# A nanobody against a phage tail completion protein

The target was the tail completion protein of an uncultured Caudovirales phage.

Target sequence: MSGIATIHADLRAAFRTKLSATAGLPTLIAWEGRVFSPGIGVPFMREAFRPIYSEPRAVGKGGTIQHRMTGNINLFYPASKGTADIETAAGLLLSAFAPGTSLVYSGSSGVVLKAERAPLMQEPDFIGCPITITIQAYTAN

Starting nanobody, numbered sequentially along the chain: QVQLQESGGGLVQAGGSLRLSCAASGSVSSTNPMGWYRQAPGKQREFVAISLVDKSIYAGSVKGRFTISRDNAKNTVYLQMNSLEPEDTAVYYCNVNRGDTDYWGQGTQVTVSA

Computed backbone of the complex, before any changes:
């Protein structure tokens, strides 16, 4: 079942499913909307999903709605272990969500338009790396 | 850029079938949605069908009768129209979405006689 009523929830689910299924990433995930306590010195990811816009993409009546949204992942690795592990994890995410990747859940679908990483961020206990996945989808009505 | 060429329109009796084709040239990939719209005389252009990466979406009025398909190697989208009704009479336009830009063909006339 797909449509404007379900598209954001379904694509968040598709995004989370693919994130969880990608090998070589931290298994500890701070999911948006859940309580999370990081372990001392344990790598983790923080997940968020952001609707950006939903706009008609047609002249006239009954066209489709174009939806643009982002899946956001912040990688966090211990500050004391250098940069190799976080750089590897960032690369795995960019590959798993390469442009053209299909995201599908419960009859809803979207495609990754781009995957971007920001420069590493130094925190007292962690090195961080923000990743932004831009997703496009269409629904009827 | 992108250029679109529709073909396959014509005159058909009610209950008949037609197959429309639209070949895209230029910078188009399999992830760019391609679809069909139609406009009857005196009416607004309306959505018919769109082919996405792994699914298709149809207007309620054509669902079950029309099937959109795509040959990504040829960047060509097709619309198989079965069980045609006089209300399906319109100019049918091909569309490709590339980022924030929509590209349109010149249209092909479909006329369904009673």
């Amino acid at each position: 079942m797909s449509g404007i009523a379900t598209i954001h929830a379904d694509l968040r689910a598709a995004f989370r499913t693919k994130l969880s299924a990608t090998a070589g990433l931290p298994t500890l995930i701070a999911w948006e909307g859940r309580v999370f306590s990081p372990g001392i010195g344990v790598p983790f990811m923080r997940e968020a999903f952001r609707p950006i816009y939903s706009e008609p993409r047609a002249v006239g009546k009954g066209g489709t709605i174009q939806h643009r949204m982002t899946g956001n992942i912040n990688l966090f690795y211990p500050a004391s272990k250098g940069t190799a592990d976080i750089e590897t994890a960032a690369g795995l995410l960019l590959s798993a969500f390469a442009p053209g990747t299909s995201l599908v859940y419960s009859g809803s679908s979207g495609v990754v338009l781009k995957a971007e990483r920001a420069p590493l961020m130094q925190e007292p206990d962690f090195i961080g790396c923000p990743i932004t996945i831009t997703i496009q989808a269409y629904t009827a009505n | 850029q992108v250029q679109l060429q529709e073909s396959g329109g014509g005159l058909v009796q009610a209950g008949g079938s037609l197959r429309l084709s639209c070949a895209a040239s230029g910078s188009v990939s399999s992830t760019n949605p391609m679809g069909w719209y139609r406009q009857a005389p005196g009416k607004q252009r309306e959505f018919v069908a769109i082919s996405l990466v792994d699914k298709s979406i149809y207007a309620g009025s054509v669902k079950g009768r029309f099937t959109i398909s795509r040959d990504n190697a040829k960047n060509t989208v097709y619309l198989q129209m079965n069980s045609l009704e006089p209300e399906d009479t319109a100019v049918y336009y091909c569309n490709v979405n590339r980022g924030d830009t929509d590209y349109w063909g010149q249209g092909t006339q479909v006329t369904v006689s009673a």

Every structure and effect described here was predicted, and none rests on a binding measurement.

## CDR2 and the target's C-terminal end

The first mutant, L52G, was predicted to diminish binding. In the starting design, our baseline, L52 of the binder's CDR2 rested against target Y138. Glycine has no side chain to offer that ring and also loosens the backbone. Either change might have mattered, but no reliable pose emerged to distinguish them.

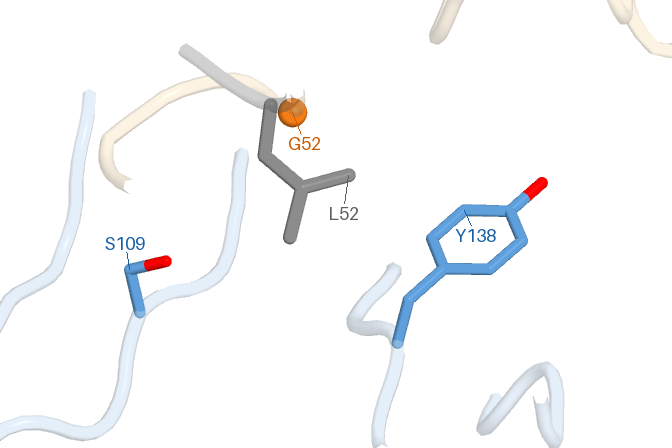
L52G laid onto the earlier pose near target S109 and Y138, with the old side chain gray, the new one orange and target residues blue, as in all close-ups. In every panel, a dashed line is a polar contact in that particular model; the text follows the consensus of the predictions, so the two can differ.

With I50L, also in CDR2, predicted affinity was higher. Both side chains touched target Y138, so the visible differences lay elsewhere. Binder T31 gained a hydrogen bond to the backbone of target G100, binder Y37 moved from target A58 to V59 and G60, and binder V53 lost touch with V111. Moving the side chain's branch point may have let the nanobody settle a little differently. This mutant became the baseline.

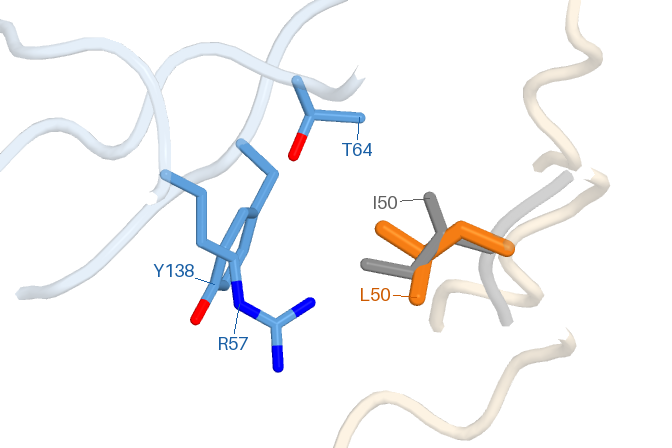
I50L with target R57, T64 and Y138.

I57Y was computed to be strongly unfavorable. Binder I57, in CDR2, had lain against target T64, T139 and A140, and with tyrosine the complex could not be placed with confidence. A large, flat ring may suit that spot less well than a compact aliphatic group.

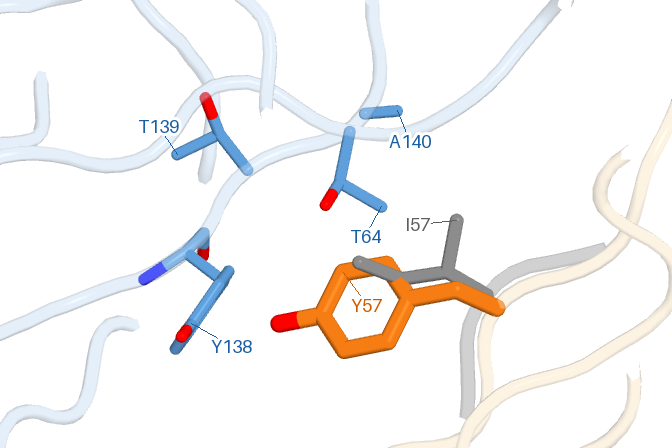
I57Y laid onto the earlier pose, with target T64, Y138, T139 and A140.

## Contacts across the three CDRs

T31V + L50R + G99V was predicted to destabilize the complex severely, and it yielded no dependable pose. In CDR1, valine removed the hydroxyl of T31, which had bonded to the backbone of target G100 while the residue touched S102 and V111. Arginine put a charge where leucine had met target Y138. In CDR3, valine added bulk where G99 had only grazed target Q66, R68, L113 and Q136. Any of these could have been responsible.

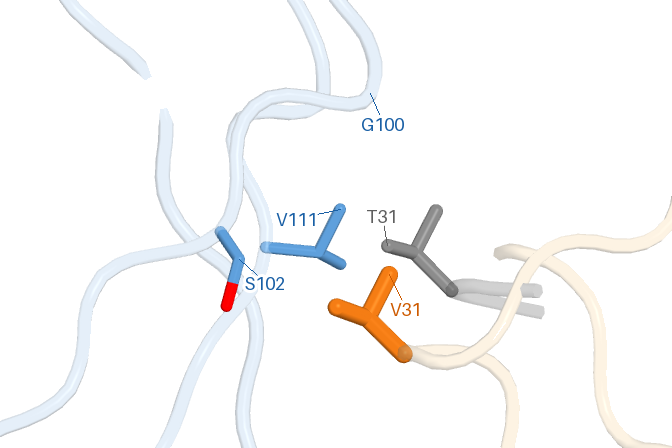
The T31V substitution with target G100, S102 and V111.

Predicted binding was sharply reduced by D102N. This CDR3 aspartate had formed a salt bridge with target R57 and touched V59. Asparagine keeps nearly the same shape without the charge, so although the mutant's pose was uncertain, the result suggested that the charge itself mattered.

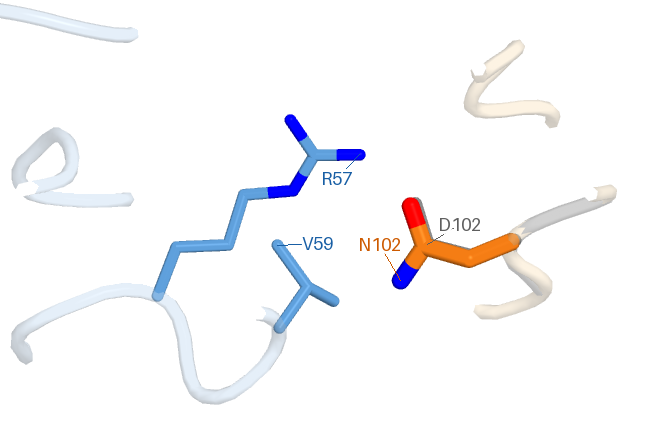
D102N laid onto the earlier pose, with target R57 and V59.

Back in CDR2, D54F gave a lower predicted affinity. The aspartate's hydrogen bond to target S109 was exchanged for a contact between phenylalanine and target V104. Farther away, binder Y37 slipped from target V59 and G60 back to A58, and binder N95 lost a hydrogen bond to R57. The rigid ring may have reached its nonpolar partner at the expense of the fit elsewhere.

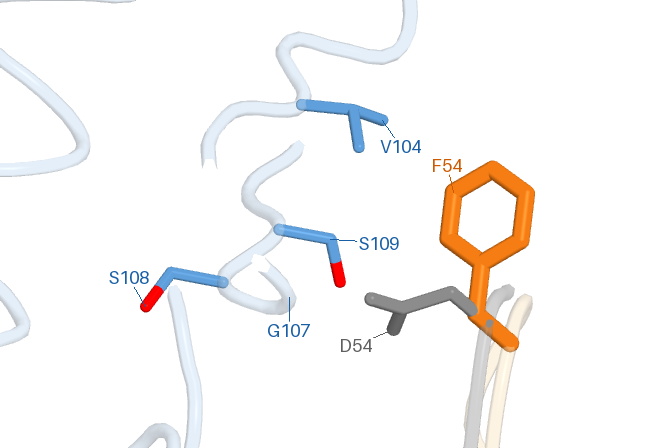
D54F with target V104, G107, S108 and S109.

D102V was predicted to diminish binding greatly. Valine only brushed target R57, and the salt bridge was gone. Binder T31 also lost its bond to target G100, and binder Y37 retreated to A58. New contacts appeared, from binder L50 to target T64 and from the backbone of binder D100 to R57, but evidently did not compensate. Both a polar and a nonpolar replacement had now pointed to a need for negative charge at binder position 102.

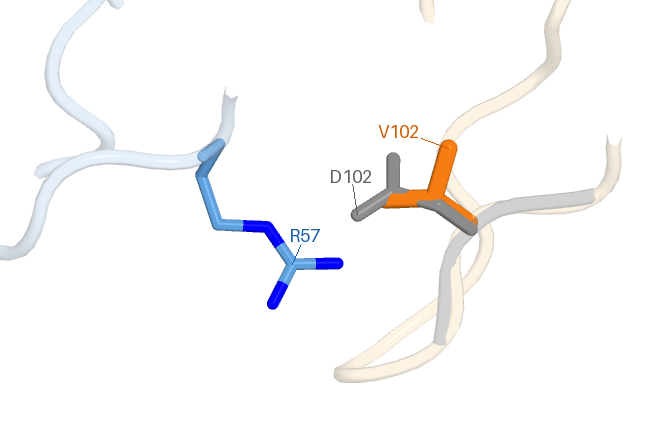
D102V beside target R57, with the old binder laid onto the new pose.

## The CDR2 face and neighboring CDR3

For I57V, predicted affinity was much lower, and no trustworthy pose was found. Valine is just one methylene smaller than the isoleucine that had touched target T64, T139 and A140. Since tyrosine had also fared poorly, this site appeared to need a close match in size and shape.

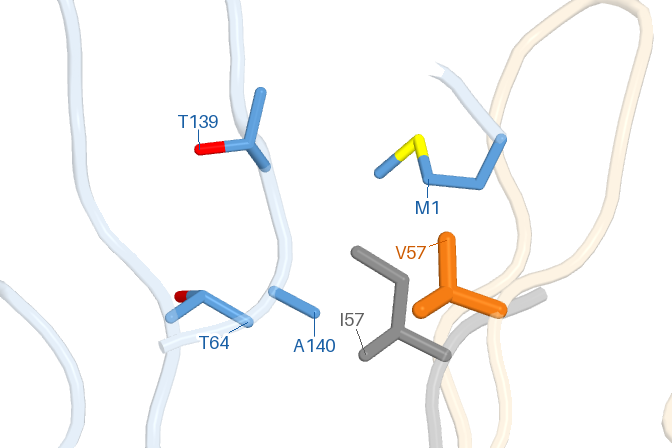
I57V with target M1, T64, T139 and A140.

The combination L50I + I57V + N97L was computed to be highly unfavorable, again without a well-defined complex. It undid the earlier substitution beside target Y138 and shortened the side chain facing T64, T139 and A140. It also removed the amide with which binder N97, in CDR3, had hydrogen-bonded to target Q136 and Y138. Because I57V had been so costly alone, this said little about N97L.

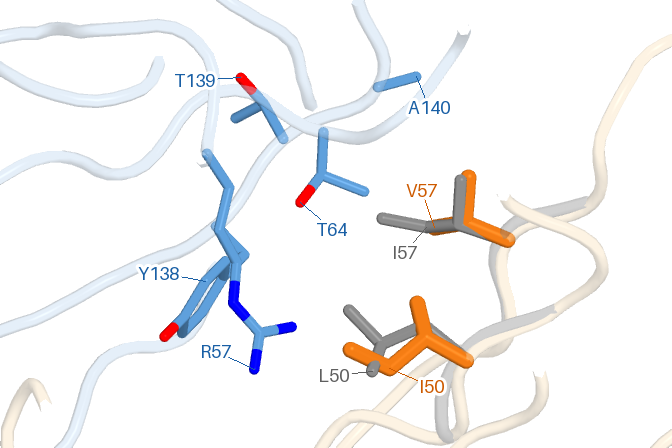
I57V and L50I laid onto the earlier pose, with target R57, T64, Y138, T139 and A140.

D54I was predicted to boost binding. Isoleucine gave up the hydrogen bond to target S109 but nestled against V104, G107, S108 and S109, while binder L50 gained a contact with T64. Phenylalanine had reached only V104, so the advantage probably came from a shape that suited this patch, beyond simply being nonpolar. The baseline now carried I50L + D54I.

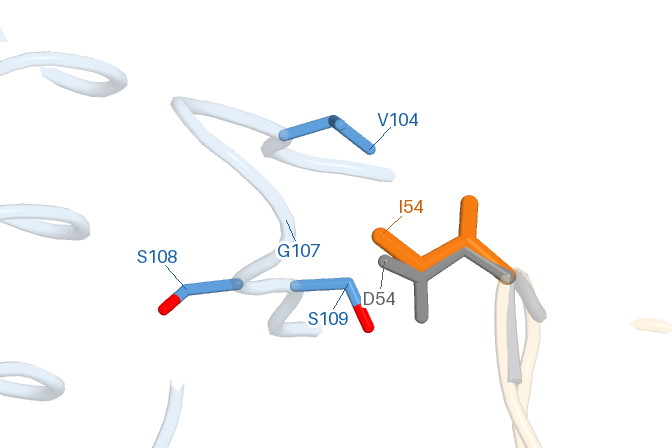
D54I with target V104, G107, S108 and S109.

With L50W + G99H + D100I, predicted binding was greatly reduced and the pose was unresolved. Tryptophan brought a bulky ring to where leucine had met target T64 and Y138. Histidine added another where glycine had skimmed target Q66, R68, L113 and Q136. Isoleucine removed the charge behind binder D100's salt bridge to target R68. Crowding and lost charge pairing were both plausible causes, and they could not be separated.

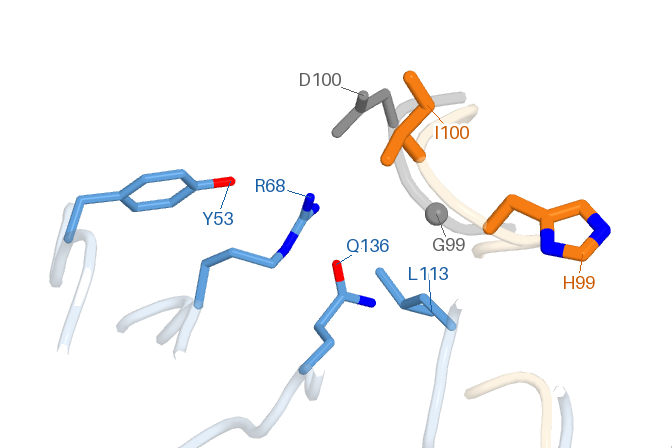
D100I and G99H laid onto the earlier pose, with target Y53, R68, L113 and Q136.

T101I left predicted binding essentially unchanged. Neither threonine nor isoleucine at this CDR3 position made lasting contact with the target, which probably explains the indifference. The baseline kept its threonine.

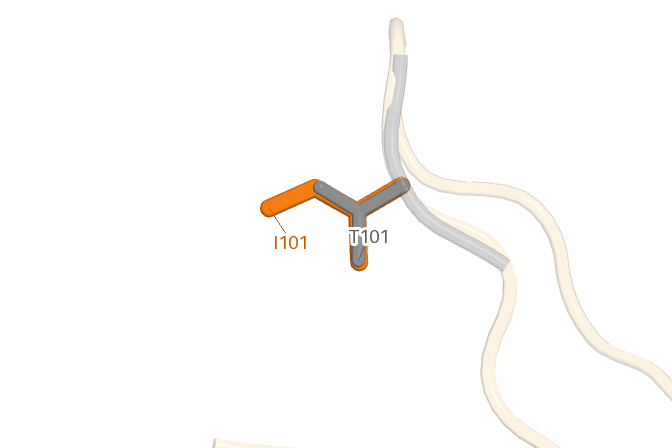
T101I, with no target residue close enough to be drawn.

## The target strands around V111, Q136 and Y138

In CDR1, P33G was predicted to destabilize the complex markedly. Proline had sat against target Y138, and the glycine mutant had no convincing pose. The substitution removed both a nonpolar surface and a restraint on the loop, so lost packing, added flexibility or both may have been at work.

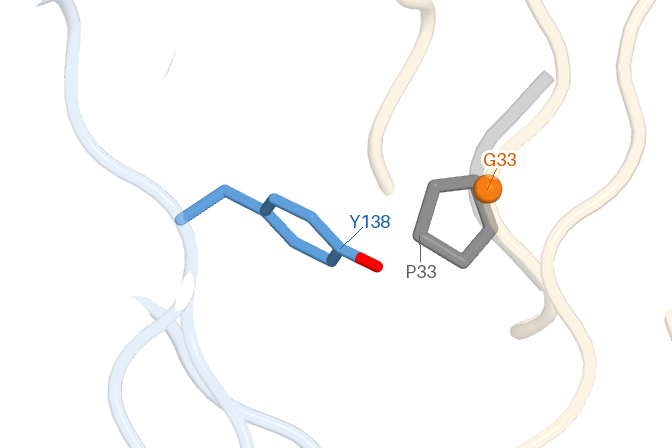
P33G with target Y138.

Predicted affinity was far lower for L52W + V53P + I54G. Tryptophan extended the leucine's contact with target Y138 to S109 and V111. Proline, replacing a valine with only glancing contacts, touched V111 and made a backbone hydrogen bond to S109. Glycine, however, abandoned nearly all of the isoleucine's patch around target V104. Binder I57 reached Y138, but binder Y37 slid back to target A58 and binder R45 lost its bond to the backbone of V59. The local gains thus came with losses whose individual weight remained unknown.

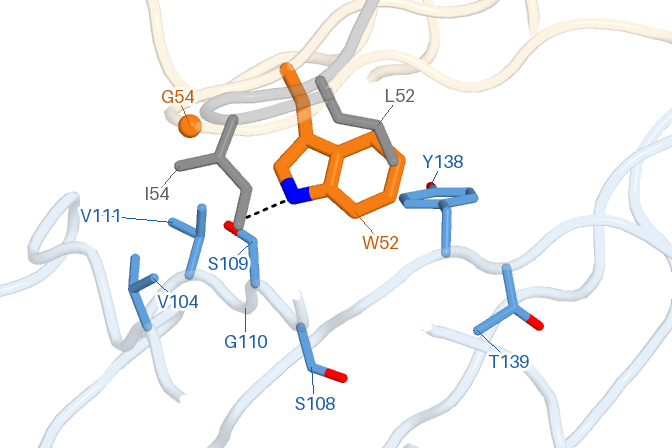
L52W and I54G with target V104, S108, S109, G110, V111, Y138 and T139.

N97S was computed to be unfavorable. Asparagine had hydrogen-bonded to target Q136 and Y138, whereas the shorter serine bonded to R57 instead, and binder E46 lost contact with target K61. The amide's reach, and its ability to both donate and accept, seemed better matched to this site.

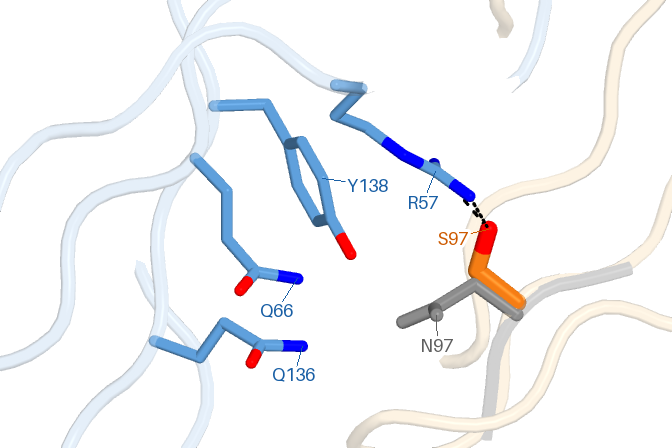
N97S with target R57, Q66, Q136 and Y138.

P33Y + K55G + T101I was predicted to boost binding greatly. Where proline had touched only target Y138, tyrosine lay against V111, Q136 and Y138 and hydrogen-bonded to the backbone of Q136. Glycine gave up the CDR2 lysine's hydrogen bond to target S2, and position 101 still had no steady partner.

The surroundings adjusted too. Binder T31, V53 and I57 gained packing against target G100, S109 and Y138, respectively, while binder L50, L52 and D102 lost it against T64, Y138 and V59. The tyrosine was a tempting explanation, especially as T101I alone had been neutral, but it was never separated from K55G. All three substitutions entered the baseline.

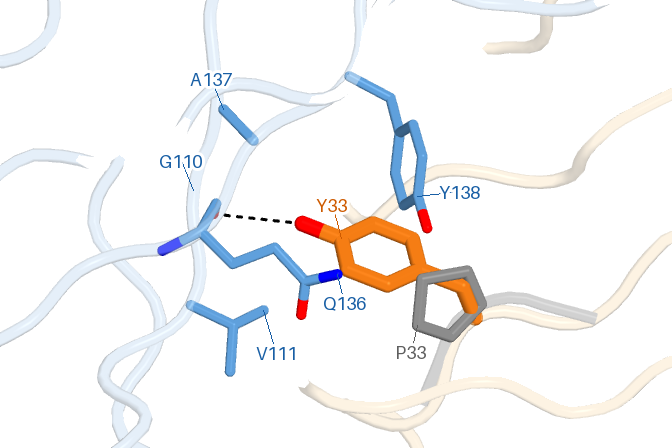
The P33Y substitution with target G110, V111, Q136, A137 and Y138.

Against this baseline, V53I + I54D + I57V was computed to be very unfavorable, and no secure pose was obtained. It enlarged the residue touching target S109, returned a charge to the V104 patch, and trimmed the side chain against T64, Y138, T139 and A140. The latter two changes went against earlier single-substitution results, so V53I could not be judged.

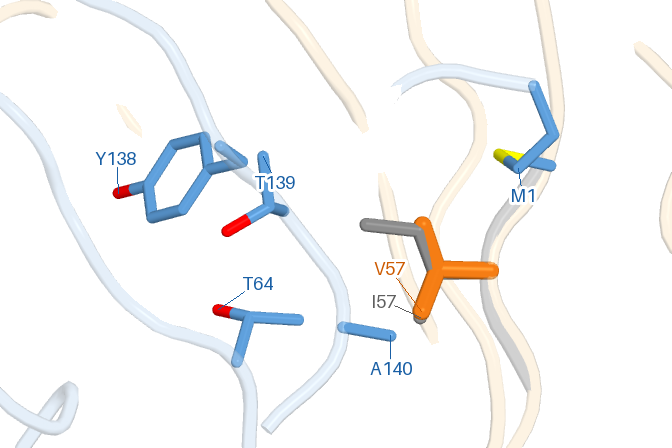
The I57V substitution laid onto the earlier pose, with target M1, T64, Y138, T139 and A140.

Predicted binding was much reduced with Y33F + I54L + G99N. Phenylalanine kept contact with target V111 and Y138 but, lacking the hydroxyl, made no bond to Q136. Leucine only skimmed V104 and S109, where isoleucine had packed, along with G107. Asparagine found no steady partner, whereas the glycine backbone had bonded to target Q136. Binder N97 lost its bonds to Q136 and Y138, and binder T31 its bond to G100. The polar network around Q136 had come apart, though no single substitution could be blamed.

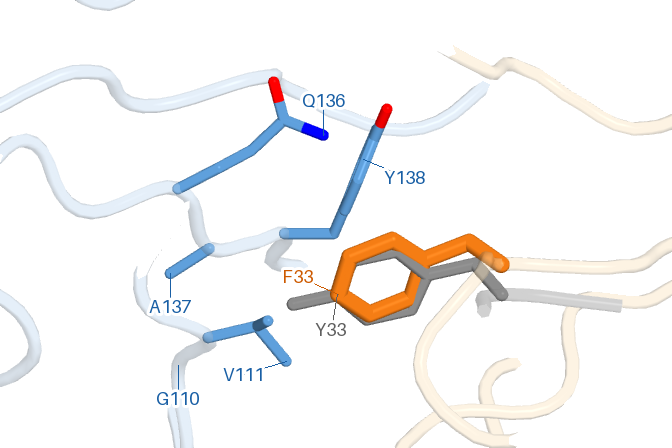
The Y33F substitution with target G110, V111, Q136, A137 and Y138.

## The interface as a whole

The best design carried P33Y + I50L + D54I + K55G + T101I. Its modelled interface was confident, and its predicted affinity was far higher than that of the starting nanobody.

Its sequence: QVQLQESGGGLVQAGGSLRLSCAASGSVSSTNYMGWYRQAPGKQREFVALSLVIGSIYAGSVKGRFTISRDNAKNTVYLQMNSLEPEDTAVYYCNVNRGDIDYWGQGTQVTVSA

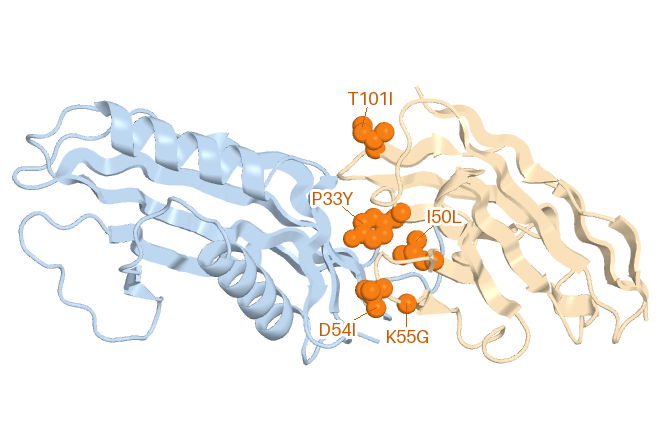
The whole final complex, with the target pale blue, the binder pale orange and the side chains that differ from the start shown as orange spheres.

The predictions favored a binder that surrounded target Y138 with packing and satisfied Q136 with hydrogen bonds. Leucine at binder position 50 and asparagine at 97 served this region, as did tyrosine at 33 and glycine at 99, although the evidence for the latter pair came from combined substitutions. Isoleucine was preferred at binder position 54, against target V104 and S109, and at 57, against T64, T139 and A140.

They also favored acidic side chains opposite the target's arginines, clearly for binder D102 with R57 and more tentatively for D100 with R68. Binder T31 bonded to the backbone of target G100, and framework residues Y37, R45, E46, F47 and W104 held the target stretch from V59 to T64, though the framework was never varied.

The changes to avoid, by these predictions, were neutralizing binder position 102, shortening 97 to serine, placing phenylalanine at 54, using valine or tyrosine at 57, and stripping 33 or 52 down to glycine. Throughout, the models preferred side chains that fitted closely and left the neighboring hydrogen bonds and salt bridges intact.